Mutations in a minibinder against ribosomal RNA small subunit methyltransferase G

Target, the bacterial methyltransferase: MGPENSAAAELLGQGLEQLGIGLDEHARRRLLRYCEELQKWNRKINLIARNTSLPDIIEKHFLDSLTLLPVLSEMAPGPGPLLDVGSGAGFPGLVVKIARPARQVLLLEPRQRRSVFLRHIIRTLSLAGIEVSTARVEDDGPRPGDDNFAVITGRAVADVARFLKMVGPCAGPATIVACMQGPAGKRGWRQGSRVGNLRCLGWRETVLPFSGARRFILLFQTIR

Starting binder, 64 residues: MMNPYDEYLASLSDEEYRARVEMIFDMDDEDYNEYKASFGLPPEDPKHDSIFGYSPEEQDRMDN

The two are predicted to dock like this:
């Protein structure tokens, strides 16, 4: 194992311990391989910010995505499908899939080279029960039917209210919509706030282990 | 449901796939759009939805 792999493994392990999140060794190896591929290809196609250091990759993308796991255990337990809208380099949806392999995942990412990267990771790690779509959620996004998404995620979206209006038609009666934001994205939201067919249930706050960065997972459900 | 180009990529051996991925990742946007056109696929929309078109640097500013 090279020096960068050892450093990434140590940071990941320390962060997981501090966050109280359990992952087995297989999931950890897959995340480290994913991190290695991300670093390699980010030099070419700018999947995350080009100057992002290895500690920031682990904390601000991988560990940040993993903070969703306790929220999923609380709000949407079990293997029900997760829709990750605007997945980008795969955060949080691909990380959740690696961490919880029984959950079905659909990654929506309209940027075509980003979708190629996502499929590359899925193939490299031999992941099953996960798909990538280049559909735009507002045009051809999946709609409720016999089998509904348990969770719809969006991370670091510019306009939470607009995002909610776009994904609302994808949400079934029991679907939890989770918006992963920082302090600016959380500001102004209160339990009971309504946007489109969704109402705010509140949020869960986490402090990231190394930087102390504050993170908020805003939670929404359809109005019934 | 995959588009025809994604179906093509899925049909490749692991060796062919890696070589193709490397080629794609070396292209700039103009070259990639031209390459996609050879498969009859539309260019990437430069005005793609601003909520999903965040630059990577903009996403990293969540701390603020």
């Amino acid at each position: 194992m090279g020096p960068e792999n050892s450093a990434a493994a140590e940071l990941l392990g320390q962060g997981l311990e501090q966050l109280g999140i359990g992952l087995d060794e297989h999931a950890r190896r897959r995340l480290l391989r994913y991190c290695e591929e991300l670093q390699k290809w980010n030099r070419k196609i700018n999947l995350i910010a080009r100057n992002t250091s290895l500690p920031d990759i682990i904390e601000k993308h991988f560990l940040d995505s993993l903070t969703l796991l306790p929220v999923l255990s609380e709000m949407a337990p079990g293997p029900g499908p997760l829709l990750d809208v605007g997945s980008g380099a795969g955060f949080p949806g691909l990380v959740v899939k690696i961490a919880r392999p029984a959950r079905q995942v659909l990654l929506l990412e309209p940027r075509q080279r980003r979708s190629v990267f996502l499929r590359h990771i899925i193939r490299t790690l031999s992941l099953a029960g996960i798909e990538v779509s280049t559909a735009r959620v507002e045009d051809d996004g999946p709609r409720p039917g016999d089998d509904n998404f348990a969770v719809i995620t969006g991370r670091a979206v510019a306009d939470v209210a607009r995002f909610l209006k776009m994904v609302g038609p994808c949400a079934g009666p029991a679907t939890i919509v989770a918006c992963m934001q920082g302090p600016a994205g959380k500001r102004g939201w209160r339990q009971g706030s309504r946007v489109g067919n969704l109402r705010c249930l509140g949020w869960r706050e986490t402090v990231l282990p190394f930087s102390g960065a504050r993170r908020f997972i805003l939670l929404f459900q359809t109005i019934r | 449901m995959m588009n025809p180009y994604d179906e093509y990529l899925a049909s490749l051996s692991d060796e062919e796939y890696r070589a193709r991925v490397e080629m794609i990742f070396d292209m700039d946007d103009e070259d990639y759009n031209e390459y996609k056109a050879s498969f009859g696929l539309p260019p990437e929309d430069p005005k793609h939805d601003s909520i999903f078109g965040y630059s990577p640097e903009e996403q990293d500013r969540m701390d603020n």

The site was rich in arginine. The binder's first three helices met the target helix spanning Gln112 to Arg123, including a hydrophobic patch where target Val116 and Phe117 adjoined Trp41 and Ile45. Its last helices reached the region around target Ala156, Phe163 and Arg215. All structures and binding outcomes here were computational predictions, not measurements.

The first variant changed binder Asp49, a fourth-helix residue without stable target contacts, to Pro. Predicted binding was unchanged from the starting design, which remained the current lead. Proline likewise found no lasting partner.

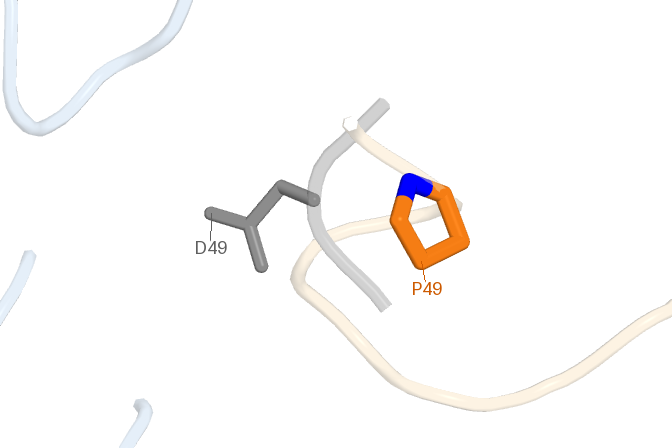
Asp49 to Pro, with the old side chain gray and the new one orange; target residues, blue in other close-ups, are too distant to appear. Throughout, dashed lines are the polar contacts of just the one model drawn; the text goes by what most predictions agree on, which may be fewer bonds.

Binder Asp63, in the fifth helix, formed salt bridges with target Lys60 and Arg215. With Asp63 to Tyr, the binder was predicted to bind better and became the current lead. Tyrosine hydrogen-bonded to target Asp64 and, through its backbone, Arg215, while packing against both and against Arg155, Ala156, Met180 and Gln181. This broad packing probably outweighed the lost salt bridges.

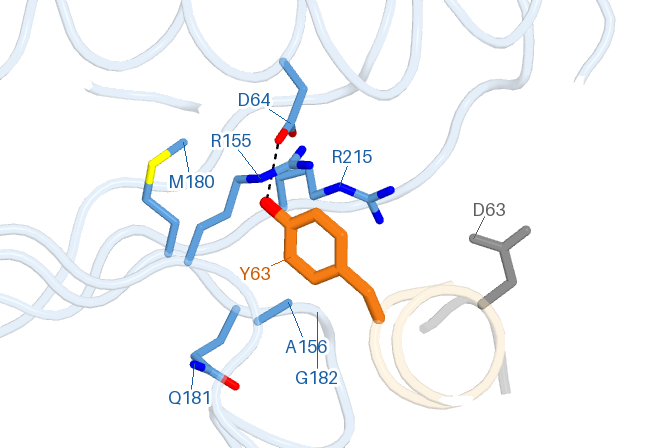
Asp63 to Tyr, with target Asp64, Arg155, Gln181 and Arg215.

Binder Ser50 to Lys altered a fourth-helix residue that grazed target Arg162. The variant was modelled to perform like the current lead. Lysine remained just as peripheral.

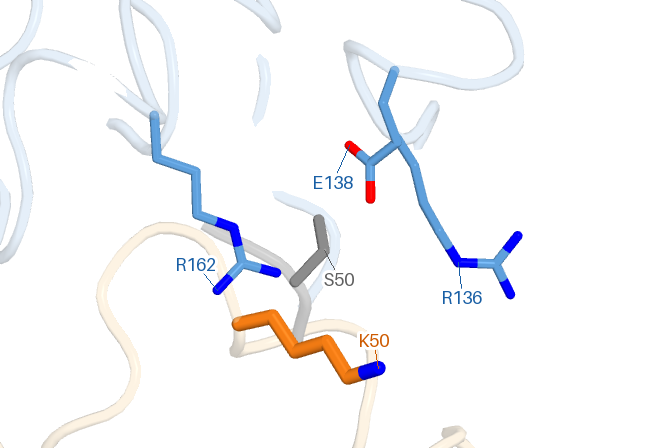
Ser50 to Lys, with target Arg136, Glu138 and Arg162.

Binder Tyr54, a loop residue resting on target Ala158, was mutated to Gln. This variant showed unchanged predicted binding. Glutamine kept that contact and hydrogen-bonded to the alanine's backbone, suggesting that the ring was dispensable.

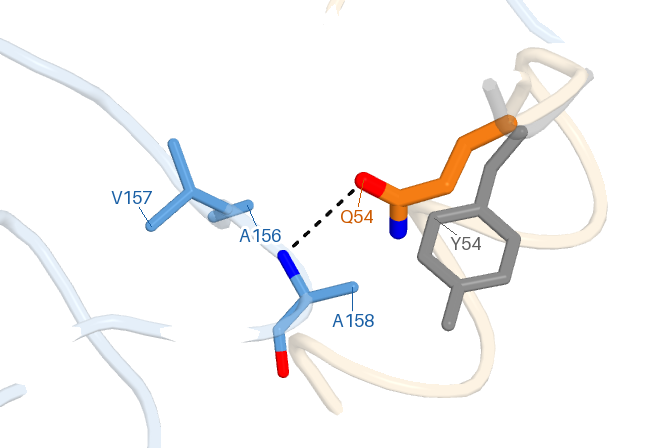
Tyr54 to Gln, with target Ala156, Val157 and Ala158.

Binder Tyr32 to Phe removed the hydroxyl from a third-helix ring lying against target Gln112 and Arg113. The prediction was an improvement, and the mutation was carried forward. Phenylalanine kept both contacts. Binder Asn3 and Asp6 gained hydrogen bonds to target Gln112, and binder Leu9 met target Val116, although backbone hydrogen bonds to target Arg123 were lost. The less polar ring may have sat better against its neighbours' aliphatic stems.

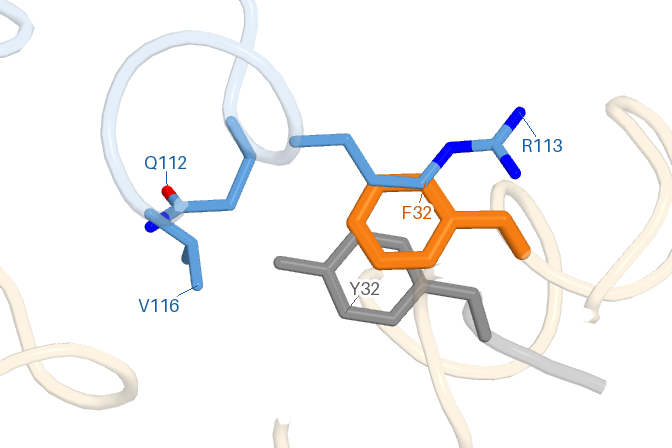
Tyr32 to Phe, with target Gln112, Arg113 and Val116.

Binder Ser50 now had no persistent target contact. With Ser50 to Asp, the binder was expected to bind equally well. Aspartate formed salt bridges with target Arg111 and Arg114, perhaps offset by repulsion from target Glu109.

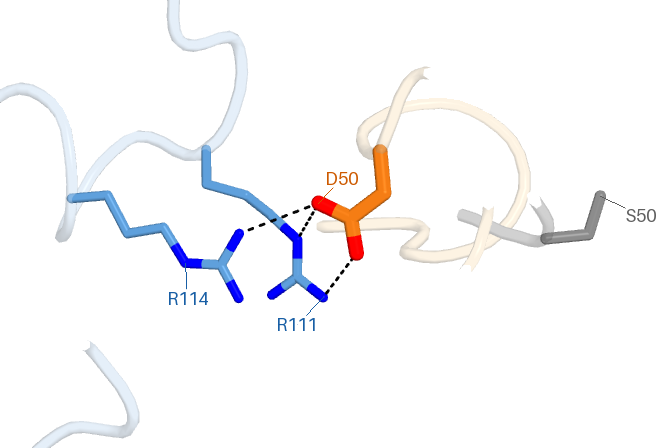
Ser50 to Asp, with target Arg111 and Arg114.

Binder Phe25 to Asp replaced a second-helix ring nestled against target Trp41, Ile45, Val116 and Phe117. The variant was predicted to underperform the current lead by a wide margin. Aspartate only skimmed target Lys40, Trp41, Lys44 and Arg113. Placing a carboxylate by the hydrophobic patch probably carried a desolvation cost.

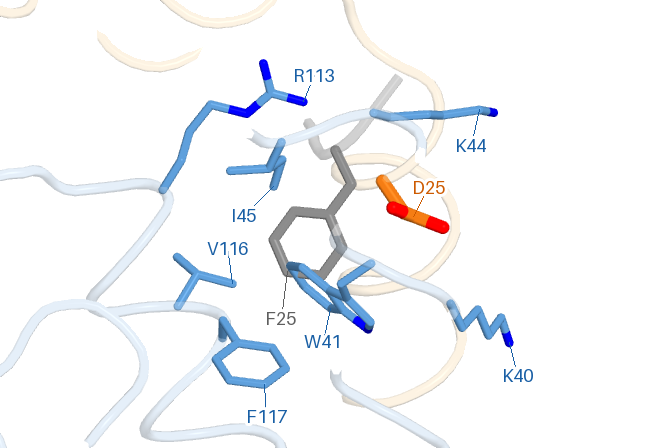
Phe25 to Asp, with target Trp41, Ile45, Val116 and Phe117.

Binder Tyr63, hydrogen-bonded to target Asp64, was mutated to Phe. The variant showed essentially unchanged computed binding, and tyrosine was retained. Phenylalanine lost that bond but still lay against target Arg155, Ala156, Gln181 and Arg215, implying that the ring mattered more than the hydroxyl.

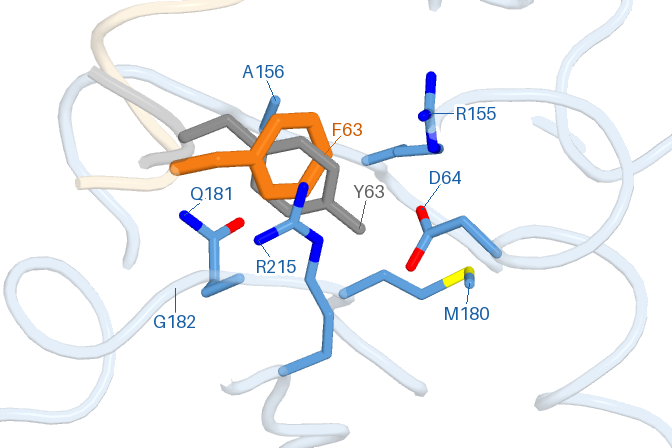
Tyr63 to Phe, with target Asp64, Arg155, Gln181 and Arg215.

Binder Tyr5 to Leu changed a first-helix residue in contact with target Gln112. This was a predicted improvement, and the variant became the current lead. Leucine kept the contact, while binder Leu12, Tyr17 and Lys36 gained interactions with target Arg123, His120 and Gln112, respectively, and binder Ile24 lost those with target Arg113 and Val116. The smaller side chain may have let the neighbouring helices settle more favorably.

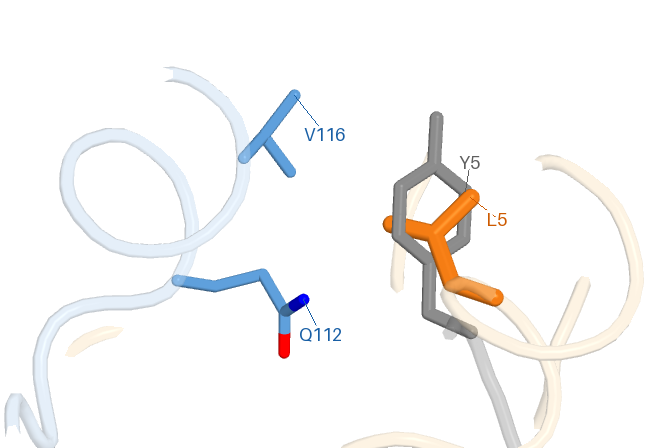
Tyr5 to Leu, with target Gln112 and Val116.

Binder His48, in the fourth helix, hydrogen-bonded through its backbone to target Arg136. With His48 to Gln, the binder was predicted to bind equally well. The bond persisted, as it required no particular side chain.

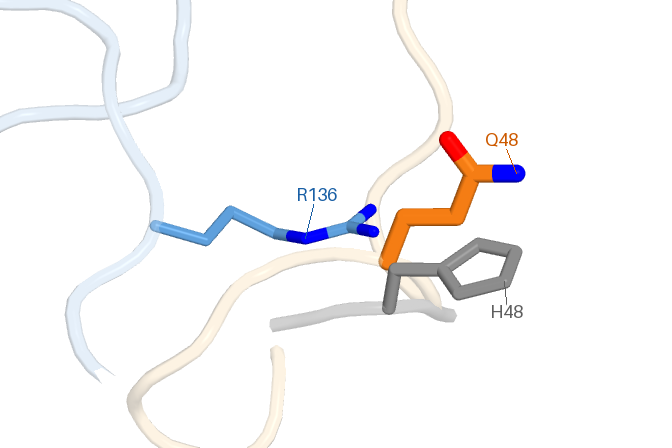
His48 to Gln, with target Arg136.

Binder Phe25 to Pro removed the ring covering the hydrophobic patch and, by now, target His120. The variant was modelled to perform like the current lead, which kept phenylalanine. Proline rested against target Trp41 and Lys44, and binder Val21 shifted onto that tryptophan. The earlier aspartate penalty therefore seemed to reflect charge or polarity more than loss of the ring.

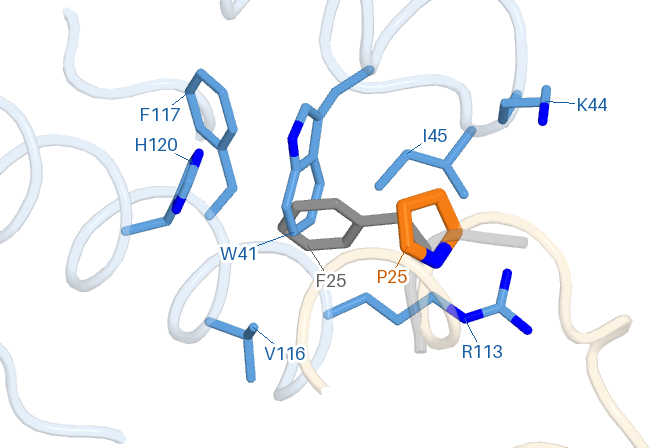
Phe25 to Pro, with target Trp41, Lys44, Val116 and His120.

Binder Phe32, lying against target Gln112 and Arg113, was mutated to Asp. This variant showed reduced predicted binding. Aspartate still contacted target Arg113 and formed a salt bridge with it, but no longer reached Gln112. The ion pair apparently could not replace the ring's packing.

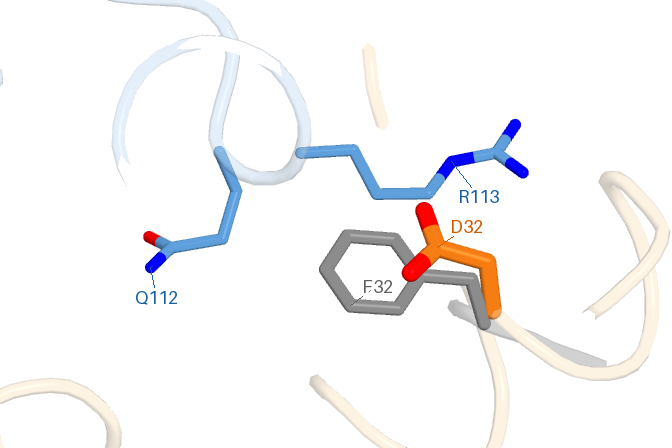
Phe32 to Asp, with target Gln112 and Arg113.

Binder Asp26 to Tyr enlarged a second-helix residue that brushed target Trp41 and Lys44. The prediction was no change from the current lead. Tyrosine packed against both, and the contacts did not explain the lack of benefit.

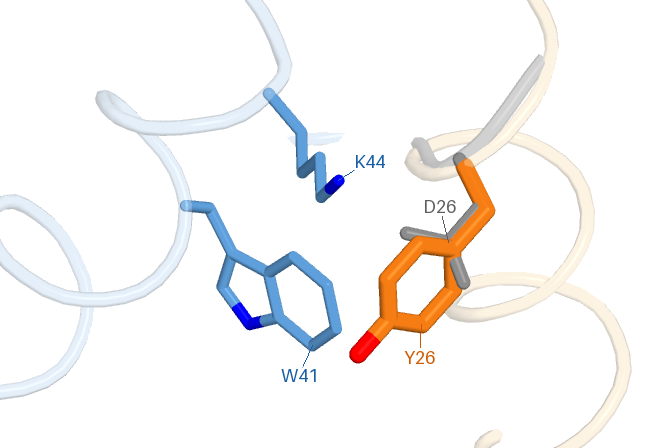
Asp26 to Tyr, with target Trp41 and Lys44.

Binder Asp49 had by now formed a salt bridge with target Arg111. With Asp49 to Gly, the binder was expected to bind about as well. Glycine made only glancing contacts with target Glu109, Pro110, Arg111 and Arg114, so the bridge probably contributed little.

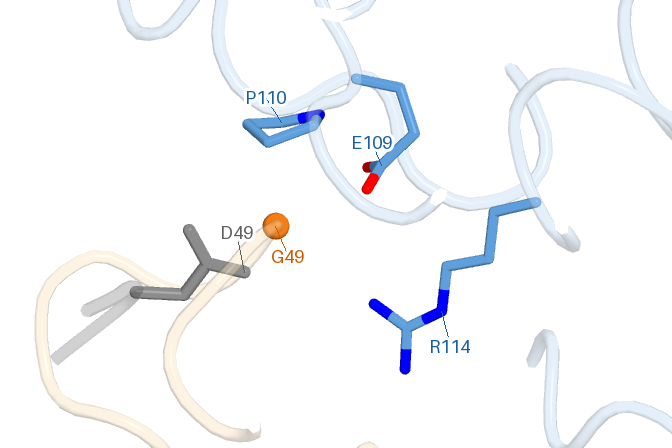
Asp49 to Gly, with target Glu109, Pro110 and Arg114.

Binder Glu44 to His altered a loop residue that lay against target Arg111 and Gln112 and hydrogen-bonded to the latter's backbone. The variant was predicted to match the current lead. Histidine kept only the arginine contact, suggesting that the others were expendable.

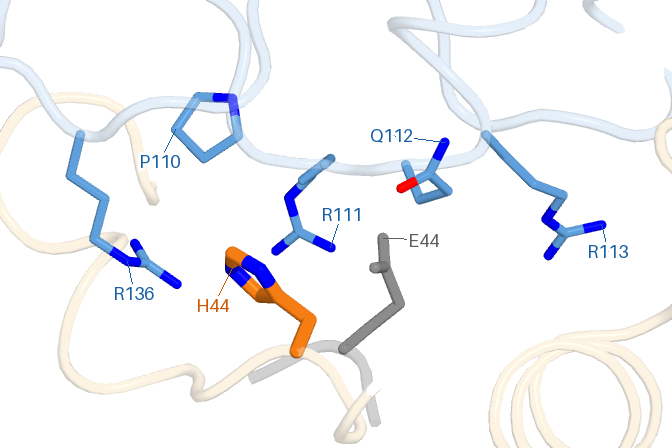
Glu44 to His, with target Arg111, Gln112 and Arg113.

Binder Asp29, a third-helix residue salt-bridged to target Arg113, was mutated to Pro. The variant showed unchanged computed binding. Proline scarcely reached the arginine, though a new backbone hydrogen bond to it from binder Ile24 may have compensated.

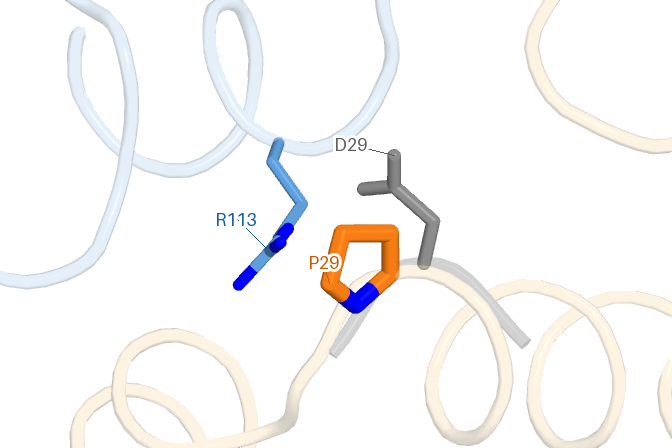
Asp29 to Pro, with target Arg113.

Binder Leu9 to Arg replaced a first-helix residue resting on target Val116. The prediction was a large regression from the current lead. Arginine still touched the valine but lay near target Arg119, and binder Phe25 lost contact with target His120. Repulsion between the arginines, with a charge beside a nonpolar surface, was the likely cause.

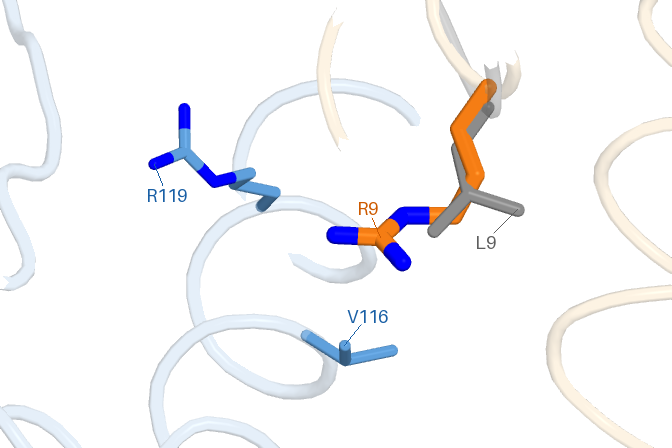
Leu9 to Arg, with target Val116 and Arg119.

Binder Leu12, in a loop, hydrogen-bonded through its backbone to target Arg123. With Leu12 to Met, the binder was predicted to bind equally well. Methionine preserved that main-chain bond.

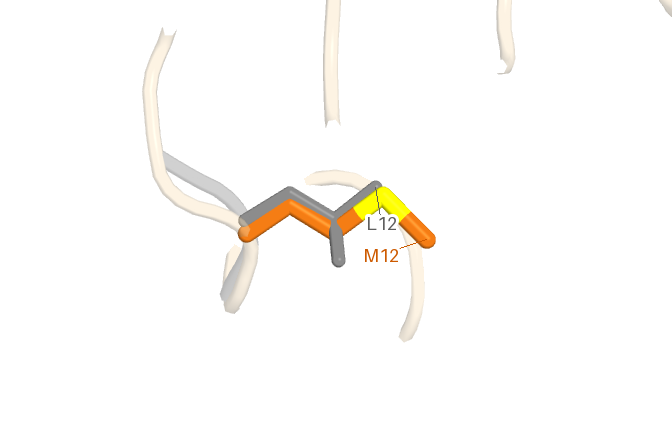
Leu12 to Met, with no target residue near enough to be drawn.

The best design combined Tyr5 to Leu, Tyr32 to Phe and Asp63 to Tyr, and was predicted to bind far better than the starting binder.

Its sequence: MMNPLDEYLASLSDEEYRARVEMIFDMDDEDFNEYKASFGLPPEDPKHDSIFGYSPEEQDRMYN

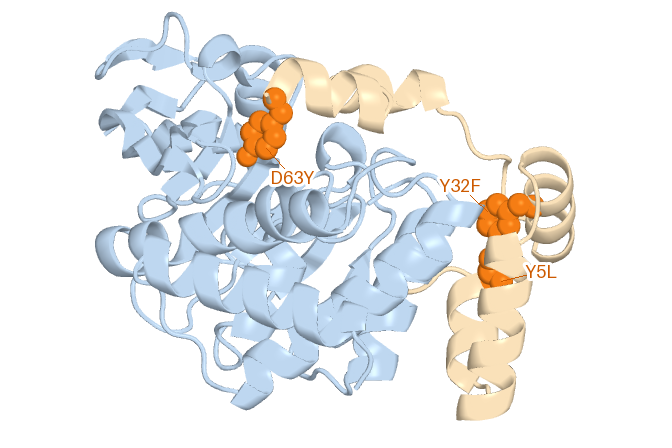
The final complex, with the target pale blue, the binder pale orange and side chains differing from the start as orange spheres.

Although the site was rich in arginine, the predictions favored well-placed nonpolar packing over additional salt bridges. On the binder, they favored an aromatic ring at position 63 against target Arg155, Ala156, Gln181 and Arg215, phenylalanine at 32 against target Gln112 and Arg113, and leucine over tyrosine at 5. The hydrophobic patch was best served by nonpolar binder residues, with leucine at 9 and phenylalanine or proline at 25. Binder positions 12, 26, 29, 44, 48, 49, 50 and 54 tolerated the mutations tried, without gain. The predictions argued against charge at the main packing positions: aspartate at 32 or 63 and, especially, aspartate at 25 or arginine at 9.